Student: The target is a zinc ribbon domain-containing protein from a Thermoprotei archaeon: MSSLKPFKCPVCGAPLTPSQGQKFVKCDYCGSIIDVSTEKKREITWYYQPLGSENVQDKGVISLREALTLLEKLKISPQNPPNGIPEIIGFRDETGAFIEFTRYSQFLYDVRYEDVKNNEFLVGYDVPLFKAQQMLIDFLEGRELKWKNLLKPE

The starting design is a minibinder: SLRKRILAIALSLILAAARRVAEIRRAGDPDDPEFRARINEDKRILNEALGALHARFPDAESLPRFNAVFEFIQSLRLPENRPGFPNRKELR

Folding the sequences together gives this model.
């Protein structure tokens, strides 16, 4: 049975209305080709850890556009943050894998990627914004994470 | 086209500086923590320059040379002792 459930484009958040039996639809807004088959819907939730706080605040589902905005607006943490905890935003997929970012300078991010099921614990330091954005896009869209070889084992 | 020339010159200067860091990196002791910190600081400065260049020319990431320079700079990194993230093993 084709899905009558509403789909949202995972790239831009625009509504998608697939025809019955259609497996792929092109988003009229951003041009992405989206798999709309009856497979499990990819949902990304985000979390936030305030500067100096041990409490991680779990948030709800997020679109790519919203996630990129949060990444760009992440505040610059002091070099010696309270309790050793910088301001952090992170994103988790349905399998429990996550990518998270901190920022200590105007142009550079630190990134951590973790996927316990595949024994992957990777970190990148001093990553320029455009690359951090690429990493986030690939993670949120379920793309091949080609940039993993640029990260080092934690 | 003037903008493209400025971008090309800036990329060439960053690449030249990165090649200099690569020579220093090759000549040094990668097991020396102070040497590693120096190389990684140089890498950070190069990445800041590349990031500032991208901020001025946002479409530069479509150029293969821009991405190649980034990947070259990333290859210069040596292991660090600096903690970047809190422990997350109990997080979820």
């Amino acid at each position: 049975m084709s899905s009558l459930k509403p789909f949202k484009c995972p790239v831009c958040g625009a509504p998608l209305t697939p025809s019955q039996g259609q497996k792929f639809v092109k988003c009229d807004y951003c041009g992405s080709i989206i798999d709309v088959s009856t497979e499990k819907k990819r949902e990304i939730t985000w979390y936030y850890q305030p500067l100096g706080s041990e409490n991680v605040q779990d948030k709800g589902v997020i679109s790519l556009r919203e996630a990129l905005t949060l990444l760009e607006k992440l505040k610059i943490s002091p070099q010696n943050p309270p309790n050793g905890i910088p301001e952090i935003i992170g994103f988790r997929d349905e399998t429990g894998a996550f990518i998270e970012f901190t920022r200590y300078s105007q142009f550079l991010y630190d990134v951590r990627y973790e996927d316990v099921k595949n024994n992957e614990f990777l970190v990148g330091y001093d990553v320029p914004l455009f690359k951090a954005q690429q990493m986030l896009i690939d993670f949120l869209e379920g793309r091949e994470l080609k940039w993993k070889n640029l990260l080092k084992p934690e | 086209s003037l903008r493209k020339r400025i971008l090309a010159i800036a990329l060439s200067l960053i690449l030249a500086a990165a090649r200099r860091v690569a020579e220093i990196r090759r000549a040094g002791d990668p097991d020396d923590p102070e040497f590693r910190a120096r190389i990684n600081e140089d890498k950070r400065i190069l990445n800041e320059a590349l990031g500032a260049l991208h901020a001025r020319f946002p479409d530069a990431e479509s150029l293969p040379r821009f991405n190649a320079v980034f990947e070259f700079i990333q290859s210069l990194r040596l292991p660090e002792n600096r903690p970047g993230f809190p422990n997350r093993k109990e997080l979820r």

How does it sit?

Tutor: Its second and third helices lie against the target's Leu108, Pro128 and Phe130, while the following loop crosses the target's strands. Every structure and outcome here is computed, not measured.

Student: Does leucine in place of the binder's Arg77, which rests on target Tyr125, compromise binding?

Tutor: No, predicted binding is intact. Leucine leans on target Lys152 instead, and binder Glu80 picks up Tyr125, perhaps compensating.

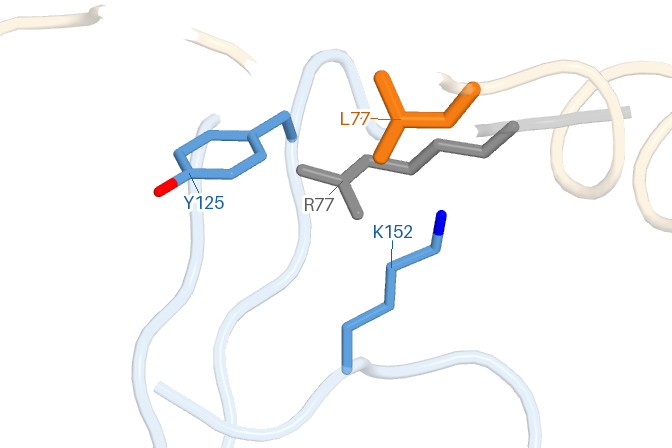
Leucine in place of Arg77 near target Tyr125 and Lys152, with the old side chain gray, the new orange and the target blue. Dashes in these pictures mark polar contacts in a single prediction; a bond that most other predictions lack is treated as absent in the text.

Student: Should alanine in place of Glu34, serine in place of Asp42 and aspartate in place of Glu90 bind worse? None of those positions steadily touches the target.

Tutor: No, the variant is predicted to bind better and becomes the best design so far. The new residues make no steady contact either, leaving the gain unexplained.

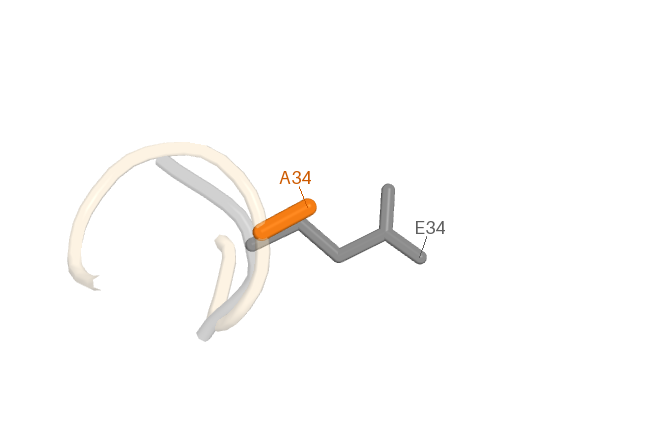
Alanine in place of Glu34, with no target residue close enough to draw.

Student: Next come glutamine in place of Phe66, tyrosine in place of Arg77 and leucine in place of Phe85. The originals touch the target's Phe130, Tyr125 and strands, respectively. Gain, loss or neutral?

Tutor: A large predicted loss, with no reliable placement of the binder. Removing both phenylalanines may sacrifice too much nonpolar packing.

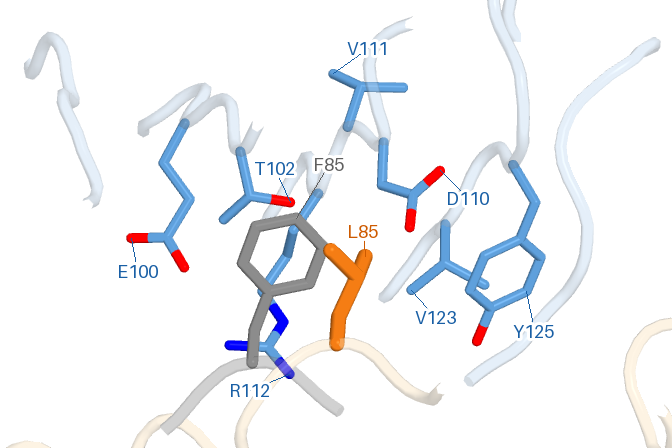
Leucine in place of Phe85, with target residues including Thr102, Asp110 and Arg112.

Student: Take aspartate in place of Glu61, which grazes target Phe130, and phenylalanine in place of Pro86, which touches target Ile88 and hydrogen-bonds through its backbone to target Arg112. Stronger or weaker?

Tutor: Much weaker, as modelled. Asp61 meets Phe130, but Phe86 finds no steady partner and neighboring Phe85 loses some packing, suggesting a disturbed loop.

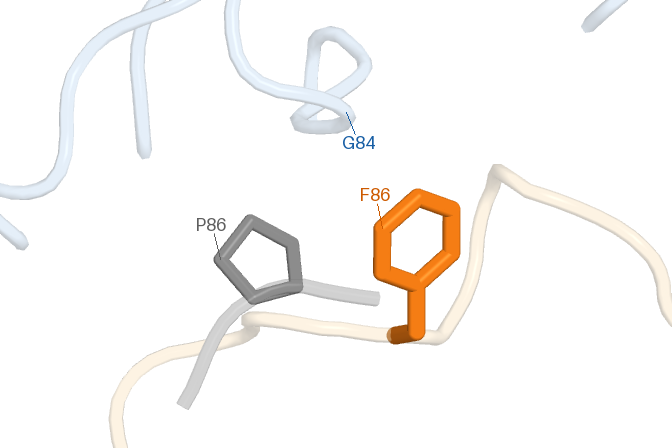
Phenylalanine in place of Pro86, near target Gly84.

Student: Arg88 and Arg92 form salt bridges with target Glu100 and Glu114, respectively. Do alanine in place of Arg88 and leucine in place of Arg92 compromise binding?

Tutor: Yes, severely, in the prediction. Both bridges vanish, as does Arg88's hydrogen bond to target Gln49. These acidic partners probably need positive charge nearby.

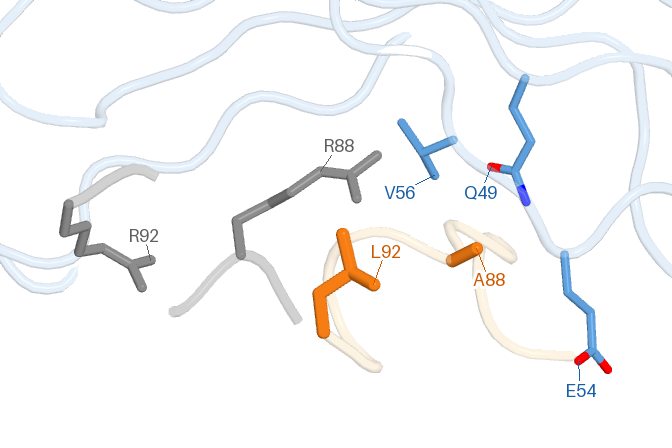
Alanine in place of Arg88 and leucine in place of Arg92, with target Gln49, Glu54 and Val56.

Student: Phe70 lies against target Pro128, Lys131 and Leu150. Should asparagine in place of Phe70 bind worse than the best design so far?

Tutor: Yes, it is predicted to. Asparagine touches target Pro128 and Phe130 but loses Lys131 and Leu150. It is probably too small and polar for this patch.

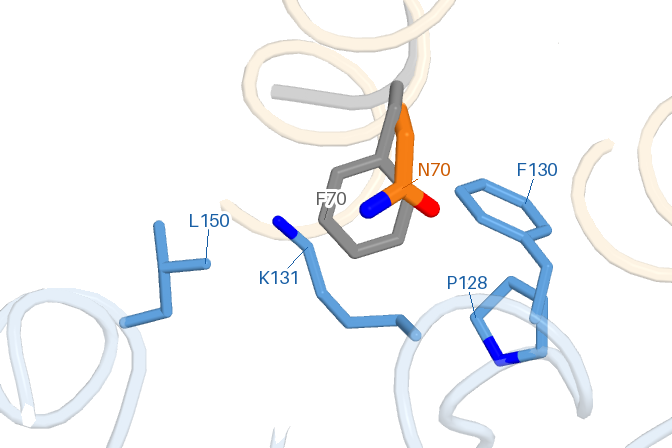
Asparagine in place of Phe70, with target Pro128, Phe130, Lys131 and Leu150.

Student: How would you label alanine in place of Asn47, isoleucine in place of Gly51 and tyrosine in place of Phe85? Asn47 hydrogen-bonds to target Asp126's backbone, Gly51 grazes target Pro128 and Phe130, and Phe85 covers the strands.

Tutor: A predicted loss. Ile51 adds packing, including on target Phe107, but the hydrogen bond disappears and Tyr85 covers less of the strands. Either could be responsible.

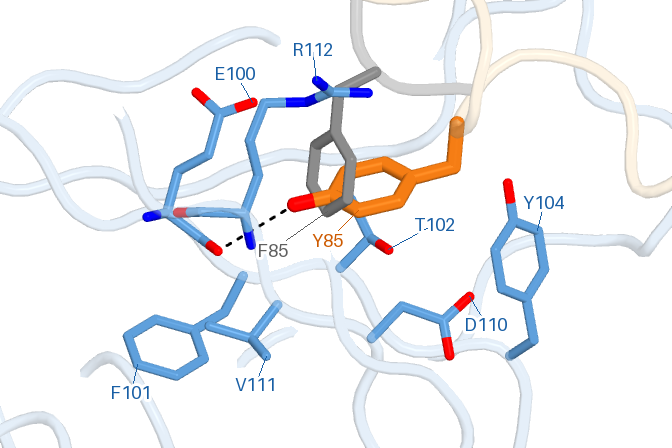
Tyrosine in place of Phe85, with target residues including Glu100, Thr102 and Arg112.

Student: Stronger or weaker with alanine in place of Gly51 and aspartate in place of Glu61, both originally skimming target Phe130?

Tutor: Neither; predicted binding is about equal. Ala51 brushes target Phe107 and Pro128, and Asp61 meets Phe130. Aspartate seems tolerated, which points to Phe86 in the earlier loss.

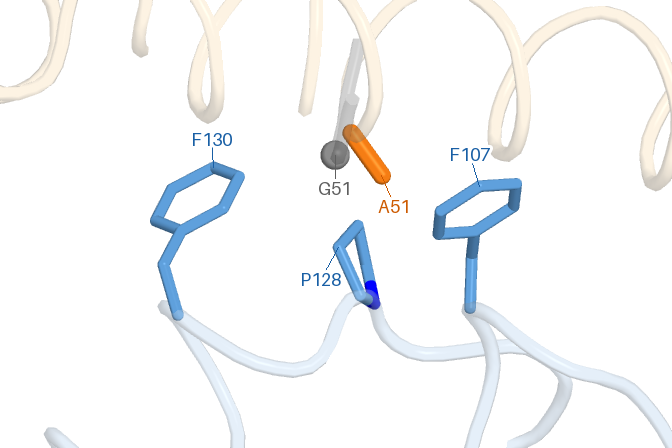
Alanine in place of Gly51, with target Phe107, Pro128 and Phe130.

Student: Do phenylalanine in place of Arg44, isoleucine in place of Phe85 and glutamate in place of Arg92 compromise binding? The arginines pair with target Asp126 and Glu114, and Phe85 covers the strands.

Tutor: Yes, the predicted loss is large, and the binder shifts. Ile85 keeps most strand contacts, but both salt bridges go, which may be the greater cost.

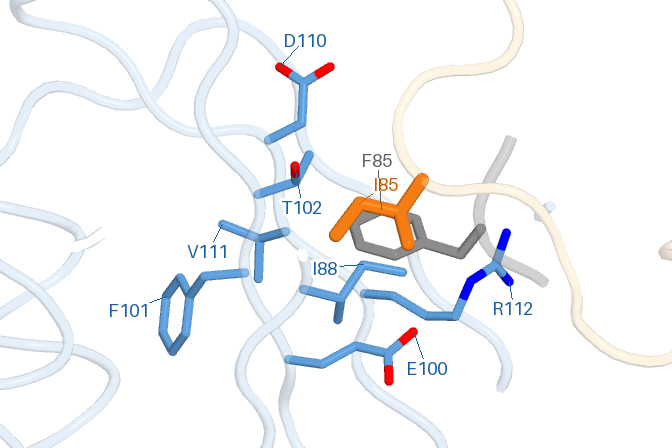
Isoleucine in place of Phe85, with target residues including Ile88, Thr102 and Arg112.

Student: Should arginine in place of Asn47, glutamate in place of Arg77 and isoleucine in place of Pro86 bind worse? The originals engage target Asp126, Tyr125 and Arg112, respectively.

Tutor: Yes, worse in the model. Arg47 preserves the hydrogen bond and Glu77 pairs with target Lys152, but Ile86 loses the backbone bond to Arg112. No mutation can be singled out.

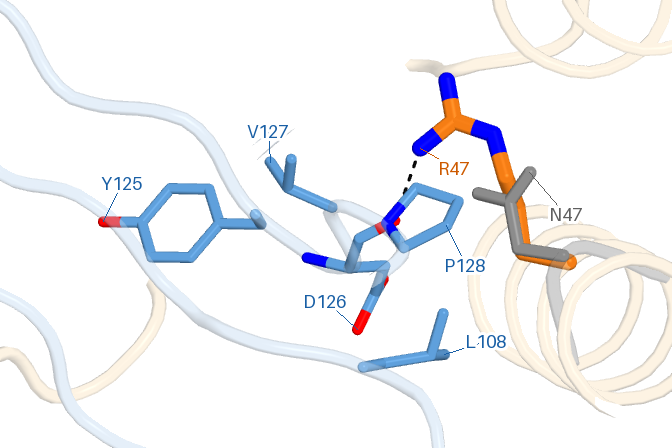
Arginine in place of Asn47, with target residues including Leu108, Asp126 and Pro128.

Student: Now tryptophan in place of Phe70, tyrosine in place of Arg82 and tryptophan in place of Phe85. Phe70 occupies the target's Leu150 patch, Arg82 pairs with target Asp110 and Asp126, and Phe85 covers the strands. Gain, loss or neutral?

Tutor: A large predicted loss, without a trustworthy pose. Tyrosine cannot form those salt bridges, and the added bulk may crowd the loop.

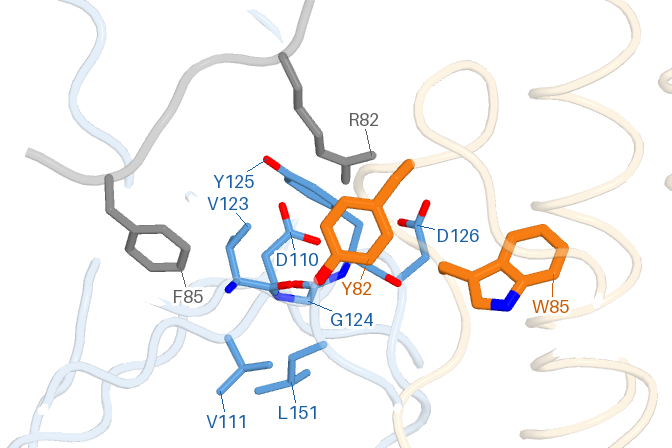
Tryptophan in place of Phe85 and tyrosine in place of Arg82, overlaid on the earlier pose, with target residues including Asp110 and Asp126.

Student: Ala55 has no steady target contact. Is aspartate in place of Ala55 stronger or weaker?

Tutor: Stronger, by prediction, so this becomes the best design so far. Aspartate has no steady partner either, so the contacts don't explain it.

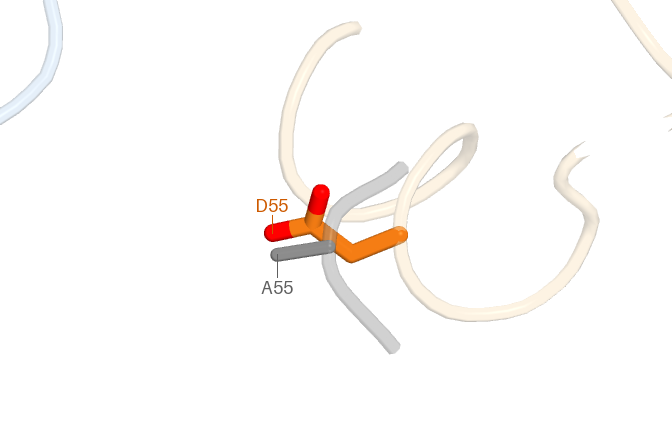
Aspartate in place of Ala55, with no target residue near enough to show.

Student: Glu61 grazes target Phe130 and Phe66 rests on it. Do phenylalanine in place of Glu61 and valine in place of Phe66 compromise binding?

Tutor: Yes, predicted binding falls sharply. Both new residues touch Phe130, but binder Lys43 loses its hydrogen bond to target Tyr125, and Arg44 loses packing. The helices may seat differently.

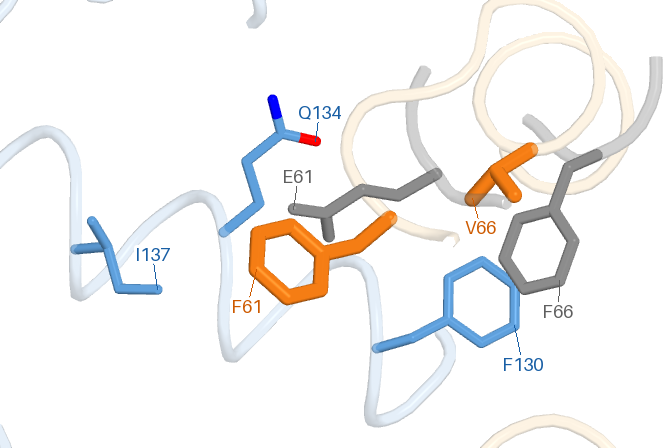
Phenylalanine in place of Glu61 and valine in place of Phe66, with target Phe130, Gln134 and Ile137.

Student: Should glutamine in place of Arg77, valine in place of Pro83 and tyrosine in place of Phe85 bind worse? The originals touch target Tyr125, hydrogen-bond to target Tyr104 and cover the strands, respectively.

Tutor: Yes, that is the prediction. Gln77 keeps Tyr125, but Val83 loses its hold and Tyr85 again covers less. The hydroxyl may suit that surface poorly.

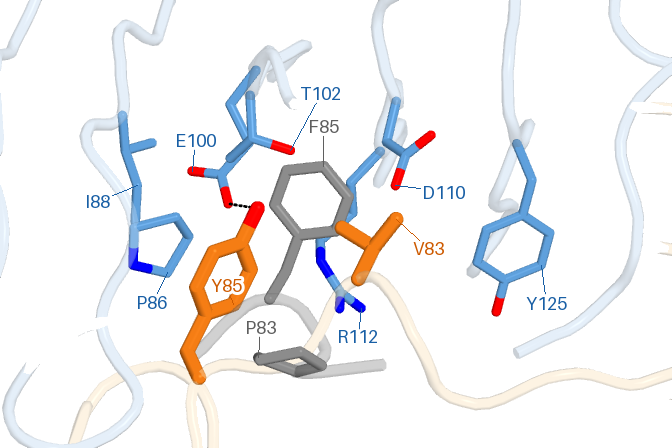
Tyrosine in place of Phe85 and valine in place of Pro83, with target residues including Thr102 and Arg112.

Student: What label goes on tryptophan in place of Phe70, at the target's Leu150 patch, with arginine in place of Pro86, whose backbone bonds to target Arg112?

Tutor: A predicted gain, making it the best design so far. The binder shifts, and Trp70 also reaches target Met135. Arg86 has no steady contact, so the Arg112 bond appears dispensable. The larger ring plausibly fills the patch better, though neither mutation appears alone.

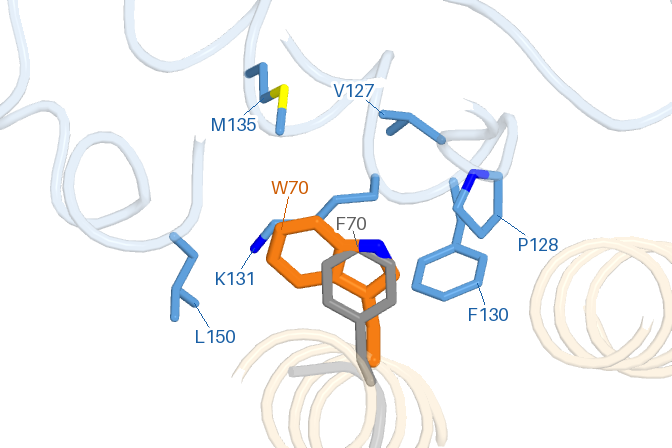
Tryptophan in place of Phe70, with target residues including Lys131, Met135 and Leu150.

Student: Asp90 lacks a steady target contact. Stronger or weaker with serine in place of Asp90?

Tutor: About equal, as computed. Serine only brushes target Gln49 and Ile85, probably too lightly to matter.

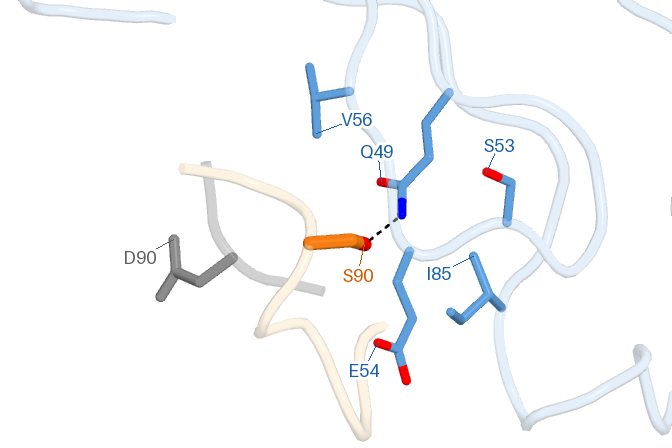
Serine in place of Asp90, with target residues including Gln49 and Ile85.

Student: Which design comes out best overall?

Tutor: The one carrying Ala34, Ser42, Asp55, Trp70, Arg86 and Asp90: SLRKRILAIALSLILAAARRVAEIRRAGDPDDPAFRARINESKRILNEALGALHDRFPDAESLPRFNAVWEFIQSLRLPENRPGFRNRKDLR

It is predicted to bind far better than the start, with a confidently modelled interface.

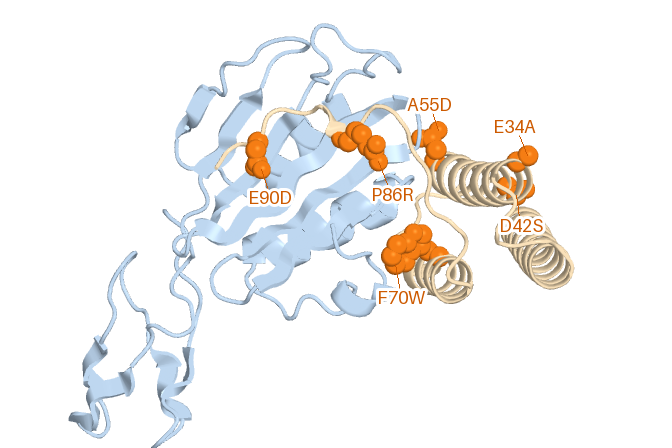
The final complex, with the target pale blue, the binder pale orange and the changed side chains as orange spheres.

Student: What does this target want from a binder?

Tutor: The predictions favor aromatics on its nonpolar surfaces: tryptophan at binder position 70 against target Pro128, Lys131, Met135 and Leu150, Phe66 against target Phe130, and Phe85 on the strands. They also favor binder Arg82 facing target Asp110 and Asp126, Arg88 facing target Glu100, and a hydrogen-bond donor at 47 for Asp126's backbone. Binder positions 77 and 90 appear more forgiving.

They disfavor a small polar residue at 70. Variants replacing Phe66, Phe85 or the arginines at 44, 82, 88 or 92 all fare worse, though each carries several mutations, so individual blame remains uncertain.